The target is an ATP-dependent DNA ligase family profile domain-containing protein from Mesorhizobium, possibly just one domain of it.

Target sequence: MAERLAFIPPMTPKLAAMPPLGDGWIHEVKLDGYRAQVVINGPNDIQVFTKSGADWSPNFAGIVEAARGLEVENAIIDGEAVIVNAAGLPDFNAMQRMVRKDPYAAVLGAFDIMHLNGHDLRDIGCKARREMLFSIIKPNSRIQFSEALPGDAKSIFYLVEQAGLEGVVSKRIDSRYHGGPSSNWVKAKCWKRRPRPQR

Starting nanobody, numbered sequentially along the chain: QVQLVESGGGLVRTGGSLRLSCAASGSLLSFRAFKWYRQAPGLQREWIATIAARGQIKYASSVEGRFTGSRENEETVYLYLNNLEPEDTAVYYCEVQDVLIFRSYWGQGTQVTVSS

Co-folded model of the target and the binder:
């Protein structure tokens, strides 16, 4: 019979100095928070896992509540949990301070989906998975769709830097999802966020 | 600052059509996603359509097939309301989000009234 969905090791990007060029890539804001995986096995069976697979559902009760509002039989959603400041920017220090104190403080910037309504989606392309994710995200929710940014990689990276954001994650448009590091996902940090090199 | 103006509302008979527009301006908006909502008297605001930054569009089931969204450009979107019924009477609102940040901006709304 149908198996209960469980935590899937997350795909992780490789670091690069600049976002990759070309039409085969989509680019997203690199959100500065905690990697979070929402596993939905029905309205009363929703868990939120950290990158390592620890069950932090109590710390993310607001995200659990938002996931209950999704009209899905089951799902596994991948994203970044963030706390935002008054300007709408992720504030990692606030995240560290508040994650154990206010389980309603964080929002999830959802950027991928690995399972939906009994179907394993890991073998379809990134664009198609994101389209399915977009279709199920509700308005006015703590689970928000992390949109692919229009335009070329250089212009996107510049605008992300001007907005004071951490950087860009770029994903090959047709890439499959698999756990662990992948060259199909590339992160580029804005120069103000890079570690200072040693002499 | 972001400024957001809805227009195109009015009085129309049952079965009629209207085109609503939403124009967003402001130097801080780099990439824009738009959403349409409505609020009938005494009811909660209801989401009706989303127009994503890259142009994907989705609708609430209550209006799918009758309402059509479109994007003219980065600043302006439309909502075409067809086969209107008295229960479509509401103030229609536009929300715009700069998709680089977690902030939204709202217009003041435009009234749609559908007479029997």

Every verdict on binding rests on a predicted interface, so structures and outcomes alike are computed rather than measured.

Problem: What does p.Thr50Met + p.Ala52Lys do in the binder's CDR2?

Solution: The mutant comes out far behind the parent sequence in the prediction, with no reliable placement on the target. Both original residues rest against the target's Phe134, where two long side chains may not fit together.

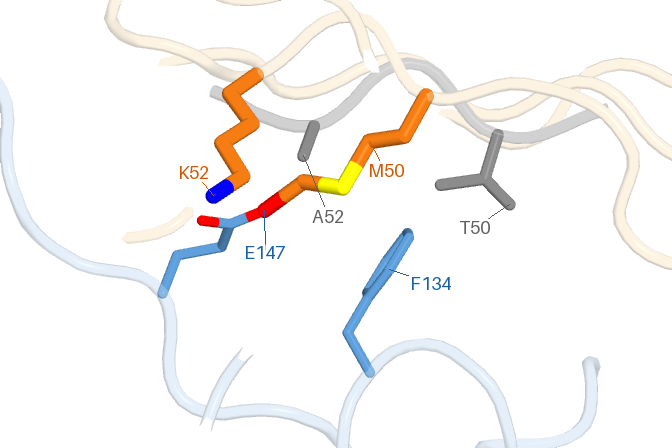
p.Thr50Met + p.Ala52Lys beside target Phe134 and Glu147, with old side chains gray, new ones orange and target residues blue. In every panel, a dashed line is a polar contact in that particular model; some don't hold up in repeat predictions, and the text doesn't count them.

Problem: How does p.Thr50Pro + p.Lys58His fare in the same loop?

Solution: It falls far behind in the prediction, and its position is uncertain. Thr50 and Lys58 both lie against target Phe134, and Lys58 hydrogen-bonds to the backbone of Phe134 and Ile137. Histidine may lack that reach, while proline could distort the binder's backbone.

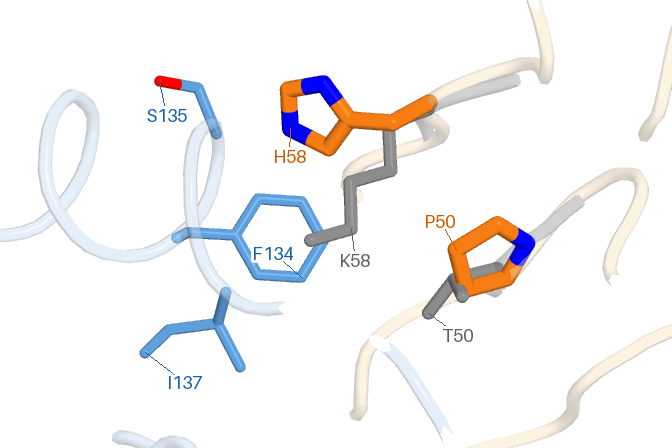
p.Thr50Pro + p.Lys58His, overlaid on the earlier design's pose, near target Phe134, Ser135 and Ile137.

Problem: What about p.Ala33Pro + p.Leu100Ile, in CDR1 and CDR3?

Solution: The prediction puts it far behind, without a dependable binding mode. Ala33 only grazes target Glu147, whereas Leu100 nestles among target Leu149, Leu159 and Leu165. Isoleucine's earlier branch point may suit that hydrophobic patch poorly, or proline may disturb CDR1.

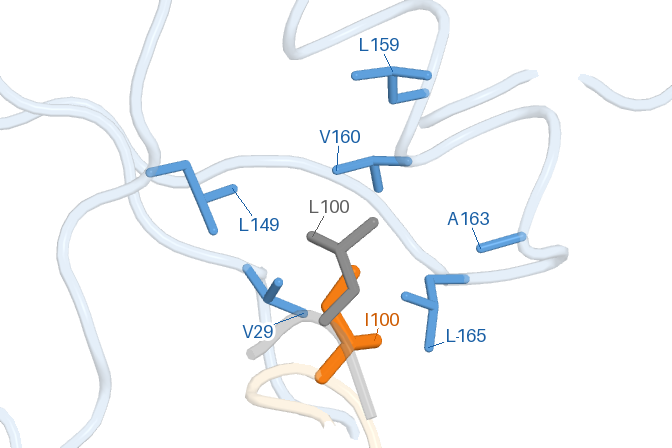
p.Leu100Ile amid target Leu149, Leu159 and Leu165.

Problem: Where does p.Ile57Met + p.Phe102Leu land, spanning CDR2 and CDR3?

Solution: It comes out behind in the prediction. Phe102 fills a largely hydrophobic target pocket formed by Leu31, Val82, Val84, Gly88, Val107 and Gln144, with a backbone hydrogen bond to Gly88. Leucine loses that bond and merely brushes the pocket, suggesting it is too small. Position 57 loses only a faint touch on target Phe134.

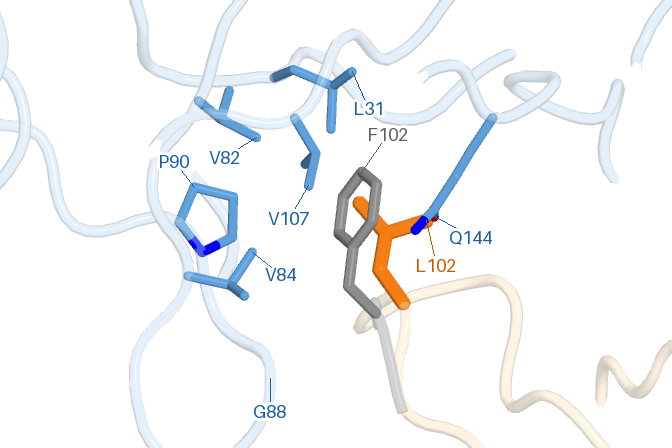
p.Phe102Leu among target Leu31, Val82, Val84, Gly88 and Val107.

Problem: What follows from p.Phe31Leu + p.Ile101Leu, in CDR1 and CDR3?

Solution: This mutant trails far behind in the prediction and finds no convincing placement. The binder's Phe31 covers target Leu149, Pro150 and Leu159, while Ile101 leans on Leu89. Both replacements are hydrophobic, so shape probably matters, perhaps especially the flat ring at 31.

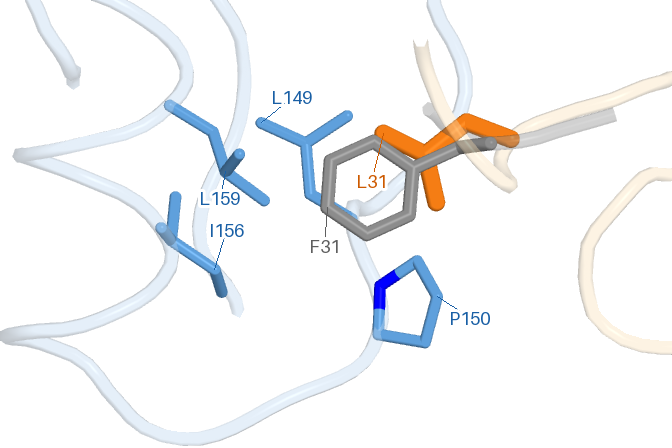
p.Phe31Leu beside target Leu149, Pro150, Ile156 and Leu159.

Problem: How does CDR3 respond to p.Leu100Val + p.Phe102Leu?

Solution: The mutant ends far behind in the prediction, its docking unresolved. It shrinks both the side chain on the target's Leu149 patch and the one in the Val82 pocket, probably leaving too little hydrophobic surface buried.

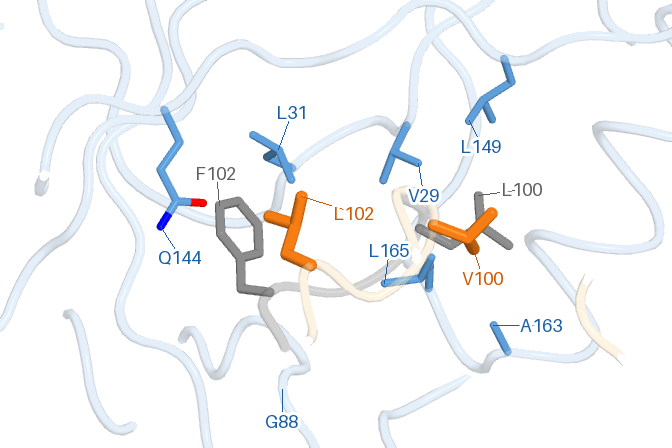
p.Leu100Val + p.Phe102Leu near target Leu31, Gly88, Leu149 and Leu165.

Problem: What happens with p.Lys35Gln + p.Ala53Val + p.Val99Phe, one mutation in each CDR?

Solution: In the prediction, it lands behind. Position 35 still skims target Pro139. Val53 keeps the backbone hydrogen bond to target Glu147 and adds packing there and on Pro150, while Phe99 trades Glu147 for Ser146. Elsewhere, binder Phe102 gains target Pro90 but loses Val82 and Val107, so the added bulk may unseat it.

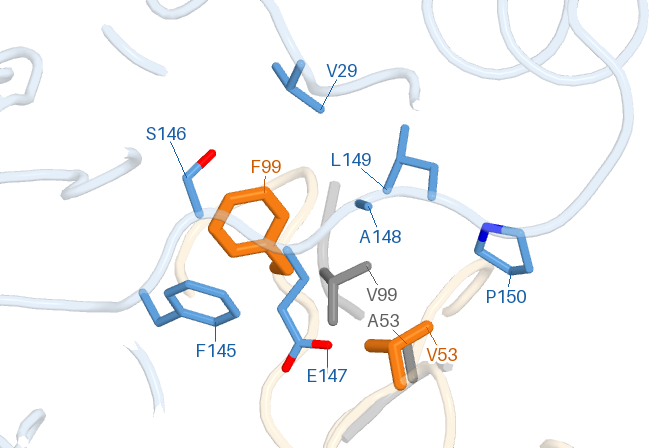
p.Ala53Val + p.Val99Phe near target Ser146, Glu147 and Pro150.

Problem: What does p.Ala33Ser + p.Ala52Gly do across CDR1 and CDR2?

Solution: It comes out ahead in the prediction and becomes the parent sequence. Ser33 turns a faint touch into a hydrogen bond with target Glu147, whose carboxylate is a natural partner for a hydroxyl. Gly52 gives up packing on target Phe134, perhaps making room for binder Gln56, which now also bonds to Glu147. Neither mutation can be credited alone.

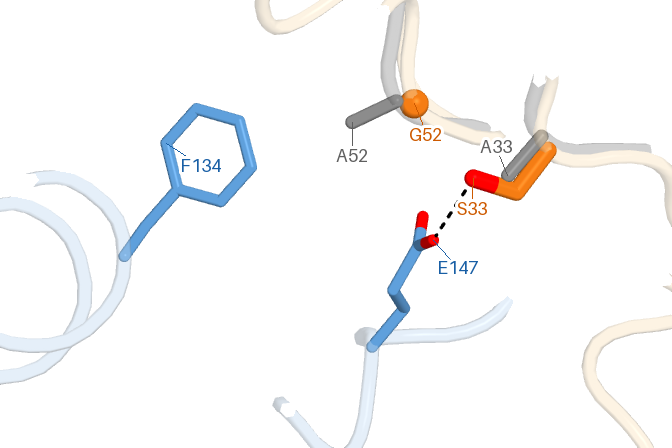
p.Ala33Ser + p.Ala52Gly beside target Phe134 and Glu147.

Problem: How does p.Phe31Trp + p.Arg103Ile fare, in CDR1 and CDR3?

Solution: The prediction leaves it far behind. Trp31 keeps the old contacts, adds target Ile156 and hydrogen-bonds to the Pro150 backbone, while Ile103 packs against target Ala87 and Gly88, which arginine only grazed. However, binder Tyr37, Gln56 and Lys58 lose hydrogen bonds to Asn140, Glu147 and Ile137 respectively, though Lys58 finds Ser135. Local gains may come at the price of shifting the whole binder.

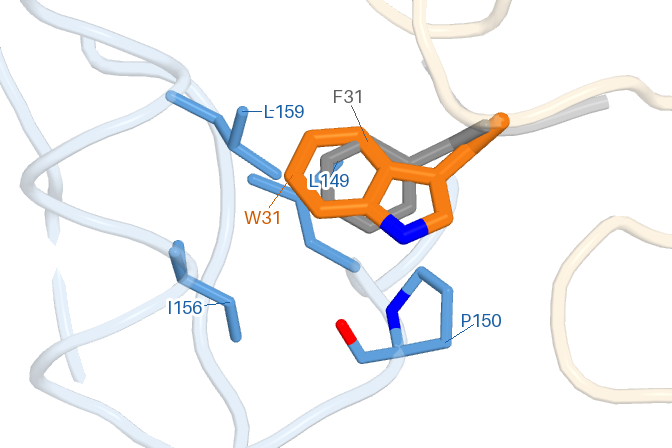
p.Phe31Trp against target Leu149, Pro150, Ile156 and Leu159.

Problem: What about p.Thr50Ile + p.Gly52Ala + p.Glu95Leu, in CDR2 and CDR3?

Solution: This one comes out behind in the prediction. Ile50 still rests on target Phe134, Ala52 lightly touches Phe134 and Glu147, and Leu95 loses a marginal contact with Asn140. The bond from binder Gln56 to Glu147 disappears, consistent with glycine having made room for it.

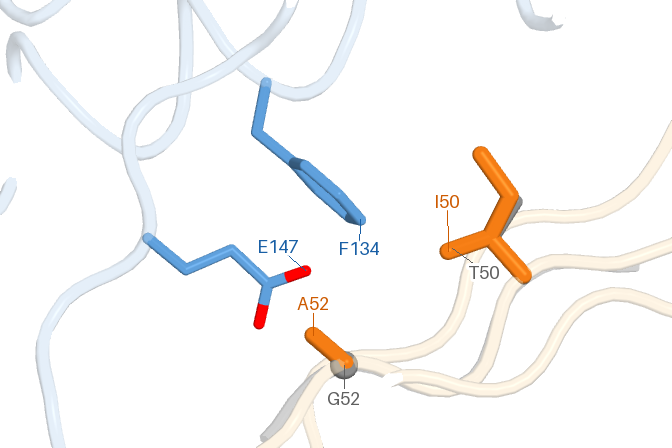
p.Thr50Ile + p.Gly52Ala near target Phe134 and Glu147.

Problem: Where does p.Phe31Ala + p.Ala53Phe land, in CDR1 and CDR2?

Solution: It lands far behind in the prediction, with no trustworthy pose. Alanine cannot cover target Leu149, Pro150 and Leu159 as the ring does. Phenylalanine may also crowd position 53, whose backbone sits close enough to bond with target Glu147.

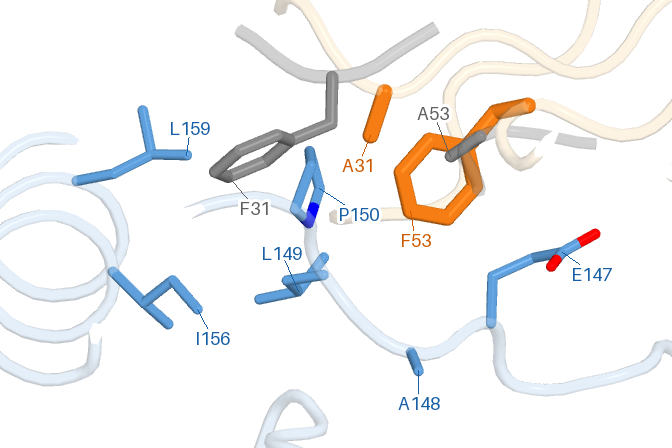
p.Phe31Ala + p.Ala53Phe near target Glu147, Leu149, Pro150 and Leu159.

Problem: What follows from p.Ala53Trp + p.Ile101Tyr, in CDR2 and CDR3?

Solution: Far behind is the predicted result, again without a settled placement. Ala53 fits against target Glu147 and Pro150, and Ile101 against Gly88 and Leu89. Either site may be too tight for an aromatic ring.

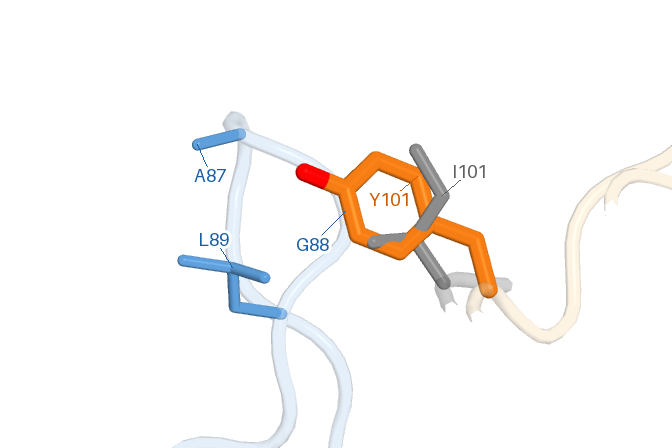
p.Ile101Tyr beside target Ala87, Gly88 and Leu89.

Problem: How does p.Phe31Ile + p.Ala53Thr fare, in CDR1 and CDR2?

Solution: The mutant drops far behind in the prediction. Ile31 reaches the same target residues as phenylalanine, and Thr53 adds hydrogen bonds to target Glu147 and the Ala148 backbone. Binder Arg54, however, loses its hold on Leu149 and Pro150. The contacts do not clearly explain so large a fall.

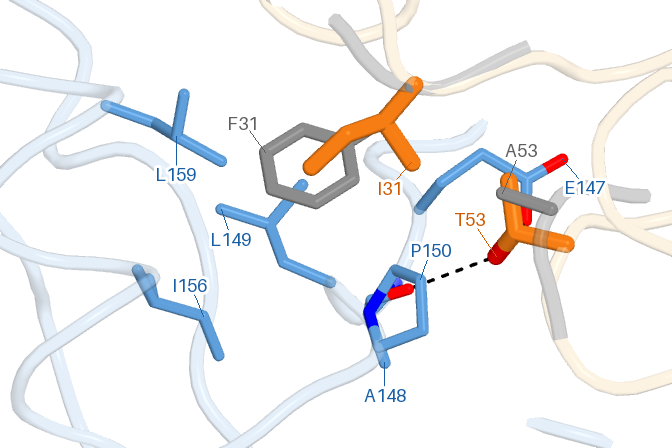
p.Phe31Ile + p.Ala53Thr near target Glu147, Ala148, Leu149 and Pro150.

Problem: What does p.Ser30Asp + p.Phe31Asp do in CDR1?

Solution: It finishes far behind in the prediction and cannot be placed with confidence. Ser30 has no lasting target contact, but Phe31 lies on target Leu149, Pro150 and Leu159. Burying a negative charge there is probably costly, since those side chains cannot replace its bonds to water.

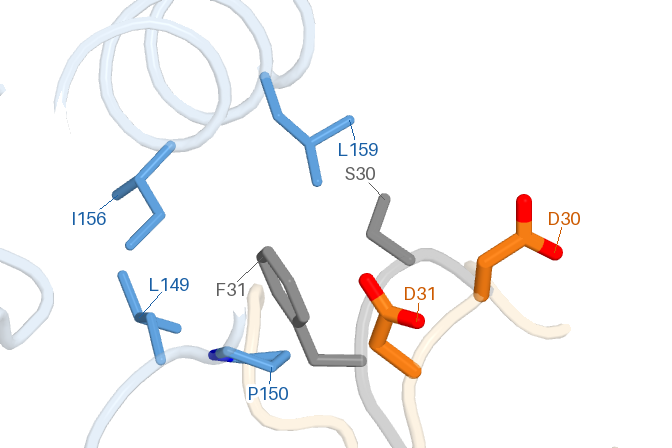
p.Ser30Asp + p.Phe31Asp near target Leu149, Pro150, Ile156 and Leu159.

Problem: What happens with p.Phe31Val + p.Leu100Thr + p.Arg103Lys, in CDR1 and CDR3?

Solution: The prediction places it far behind. Val31 retains only target Pro150, and Thr100 keeps Leu149 but exchanges Leu165 for Val29. Lys103 gains a hydrogen bond to the target's Ala86 backbone, which apparently cannot offset thinner coverage of the hydrophobic patch.

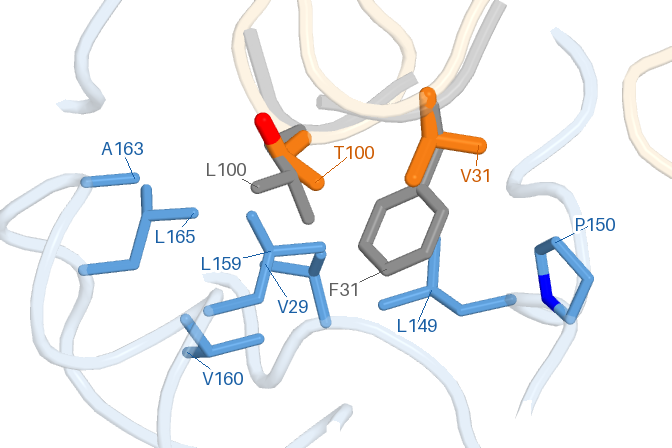
p.Phe31Val + p.Leu100Thr near target Val29, Leu149, Pro150 and Leu165.

Problem: How does CDR2 respond to p.Ala53Thr + p.Arg54Leu?

Solution: This mutant comes out ahead in the prediction and is the new parent sequence. Thr53 keeps the backbone bond to target Glu147 and adds bonds to Glu147 and the Ala148 backbone. Leu54 gives up arginine's bond to the target's Leu149 backbone but still packs on Ala148 and Pro150, and binder Phe31 gains Ile156. Thr53 made the same bonds alongside Ile31 and Arg54, so its value seems to depend on its neighbours.

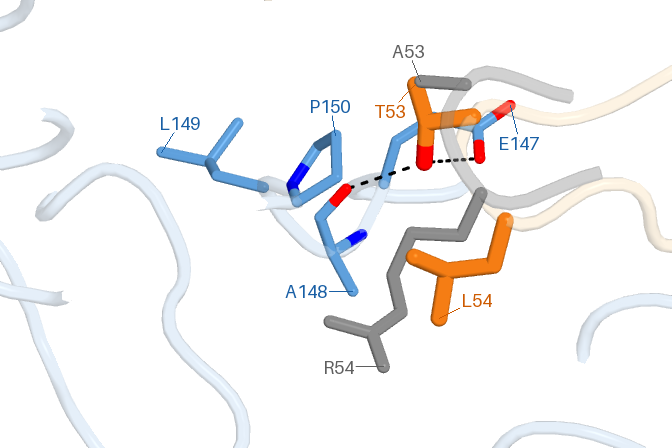
p.Ala53Thr + p.Arg54Leu along target Glu147, Ala148, Leu149 and Pro150.

Problem: What about p.Gly52Lys + p.Phe102Leu + p.Arg103Ser, in CDR2 and CDR3?

Solution: It slips far behind in the prediction. Lys52 forms a salt bridge with target Glu147, but binder Gln56 loses its bond there. Leu102 all but leaves the pocket, just brushing target Gly88, and Ser103 lacks arginine's bond to the Ala86 backbone. The new charge pair probably cannot repay these losses.

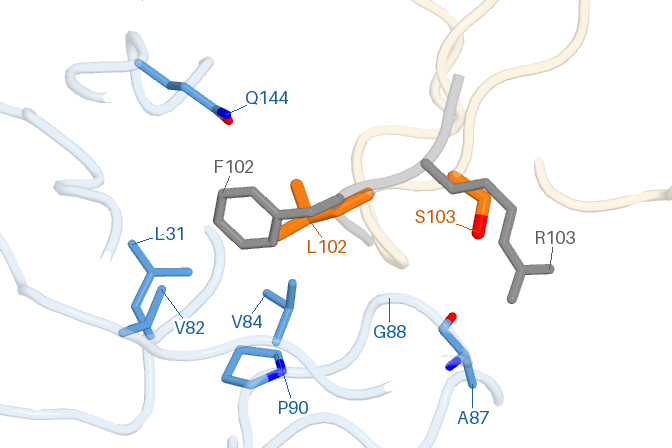
p.Phe102Leu + p.Arg103Ser near target Val82, Val84, Ala87 and Gly88.

Problem: What follows from p.Leu28Pro + p.Ile101Thr + p.Phe102Trp, in CDR1 and CDR3?

Solution: In the prediction it comes out ahead, becoming the parent sequence. Position 28 has no lasting target contact either way, and Thr101 loosens the packing on target Gly88 and Leu89. Trp102 loses Pro90 and the backbone bond to Gly88, but keeps Leu31, Val82, Val84, Val107 and Gln144 and reaches Gly109. The larger ring plausibly fills the pocket better, though no mutant isolates it.

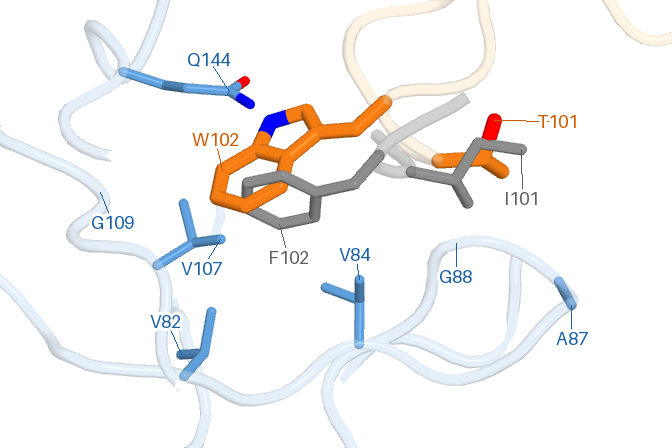
p.Ile101Thr + p.Phe102Trp among target Val82, Val84, Gly88, Val107 and Gly109.

That mutant is the best overall, far ahead of the starting nanobody in the prediction and with a confidently modelled interface. It carries p.Leu28Pro + p.Ala33Ser + p.Ala52Gly + p.Ala53Thr + p.Arg54Leu + p.Ile101Thr + p.Phe102Trp.

Final sequence: QVQLVESGGGLVRTGGSLRLSCAASGSPLSFRSFKWYRQAPGLQREWIATIGTLGQIKYASSVEGRFTGSRENEETVYLYLNNLEPEDTAVYYCEVQDVLTWRSYWGQGTQVTVSS

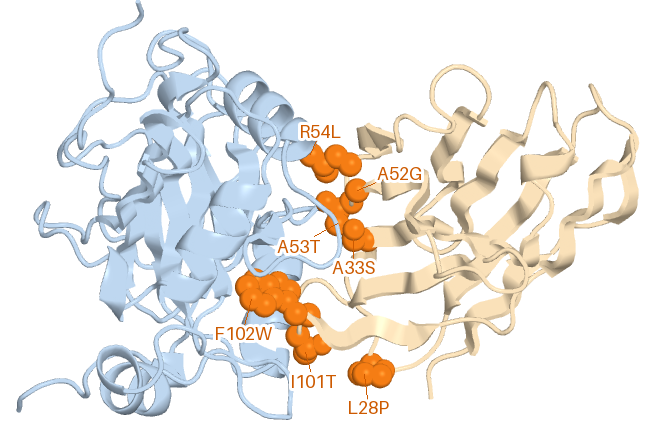
The final complex, with the target pale blue, the binder pale orange and side chains that differ from the start as orange spheres.

For this target, the predictions favor two well-filled hydrophobic sites. One takes a large aromatic at binder position 102, among target Leu31, Val82, Val84 and Val107. The other, around target Leu149, takes Phe31 and Leu100, with Leu54 alongside on Pro150. They also favor small hydroxyl side chains at 33 and 53 to bond with target Glu147, glycine at 52, and keeping Thr50 and Lys58 against target Phe134.

They disfavor replacing Phe31 or Leu100, shrinking 102 to leucine, and putting long side chains at 50 and 52 or aromatic rings at 53, although these mutations were always tested in combination. Extra contacts at one position count for little in the predictions when the rest of the interface loosens.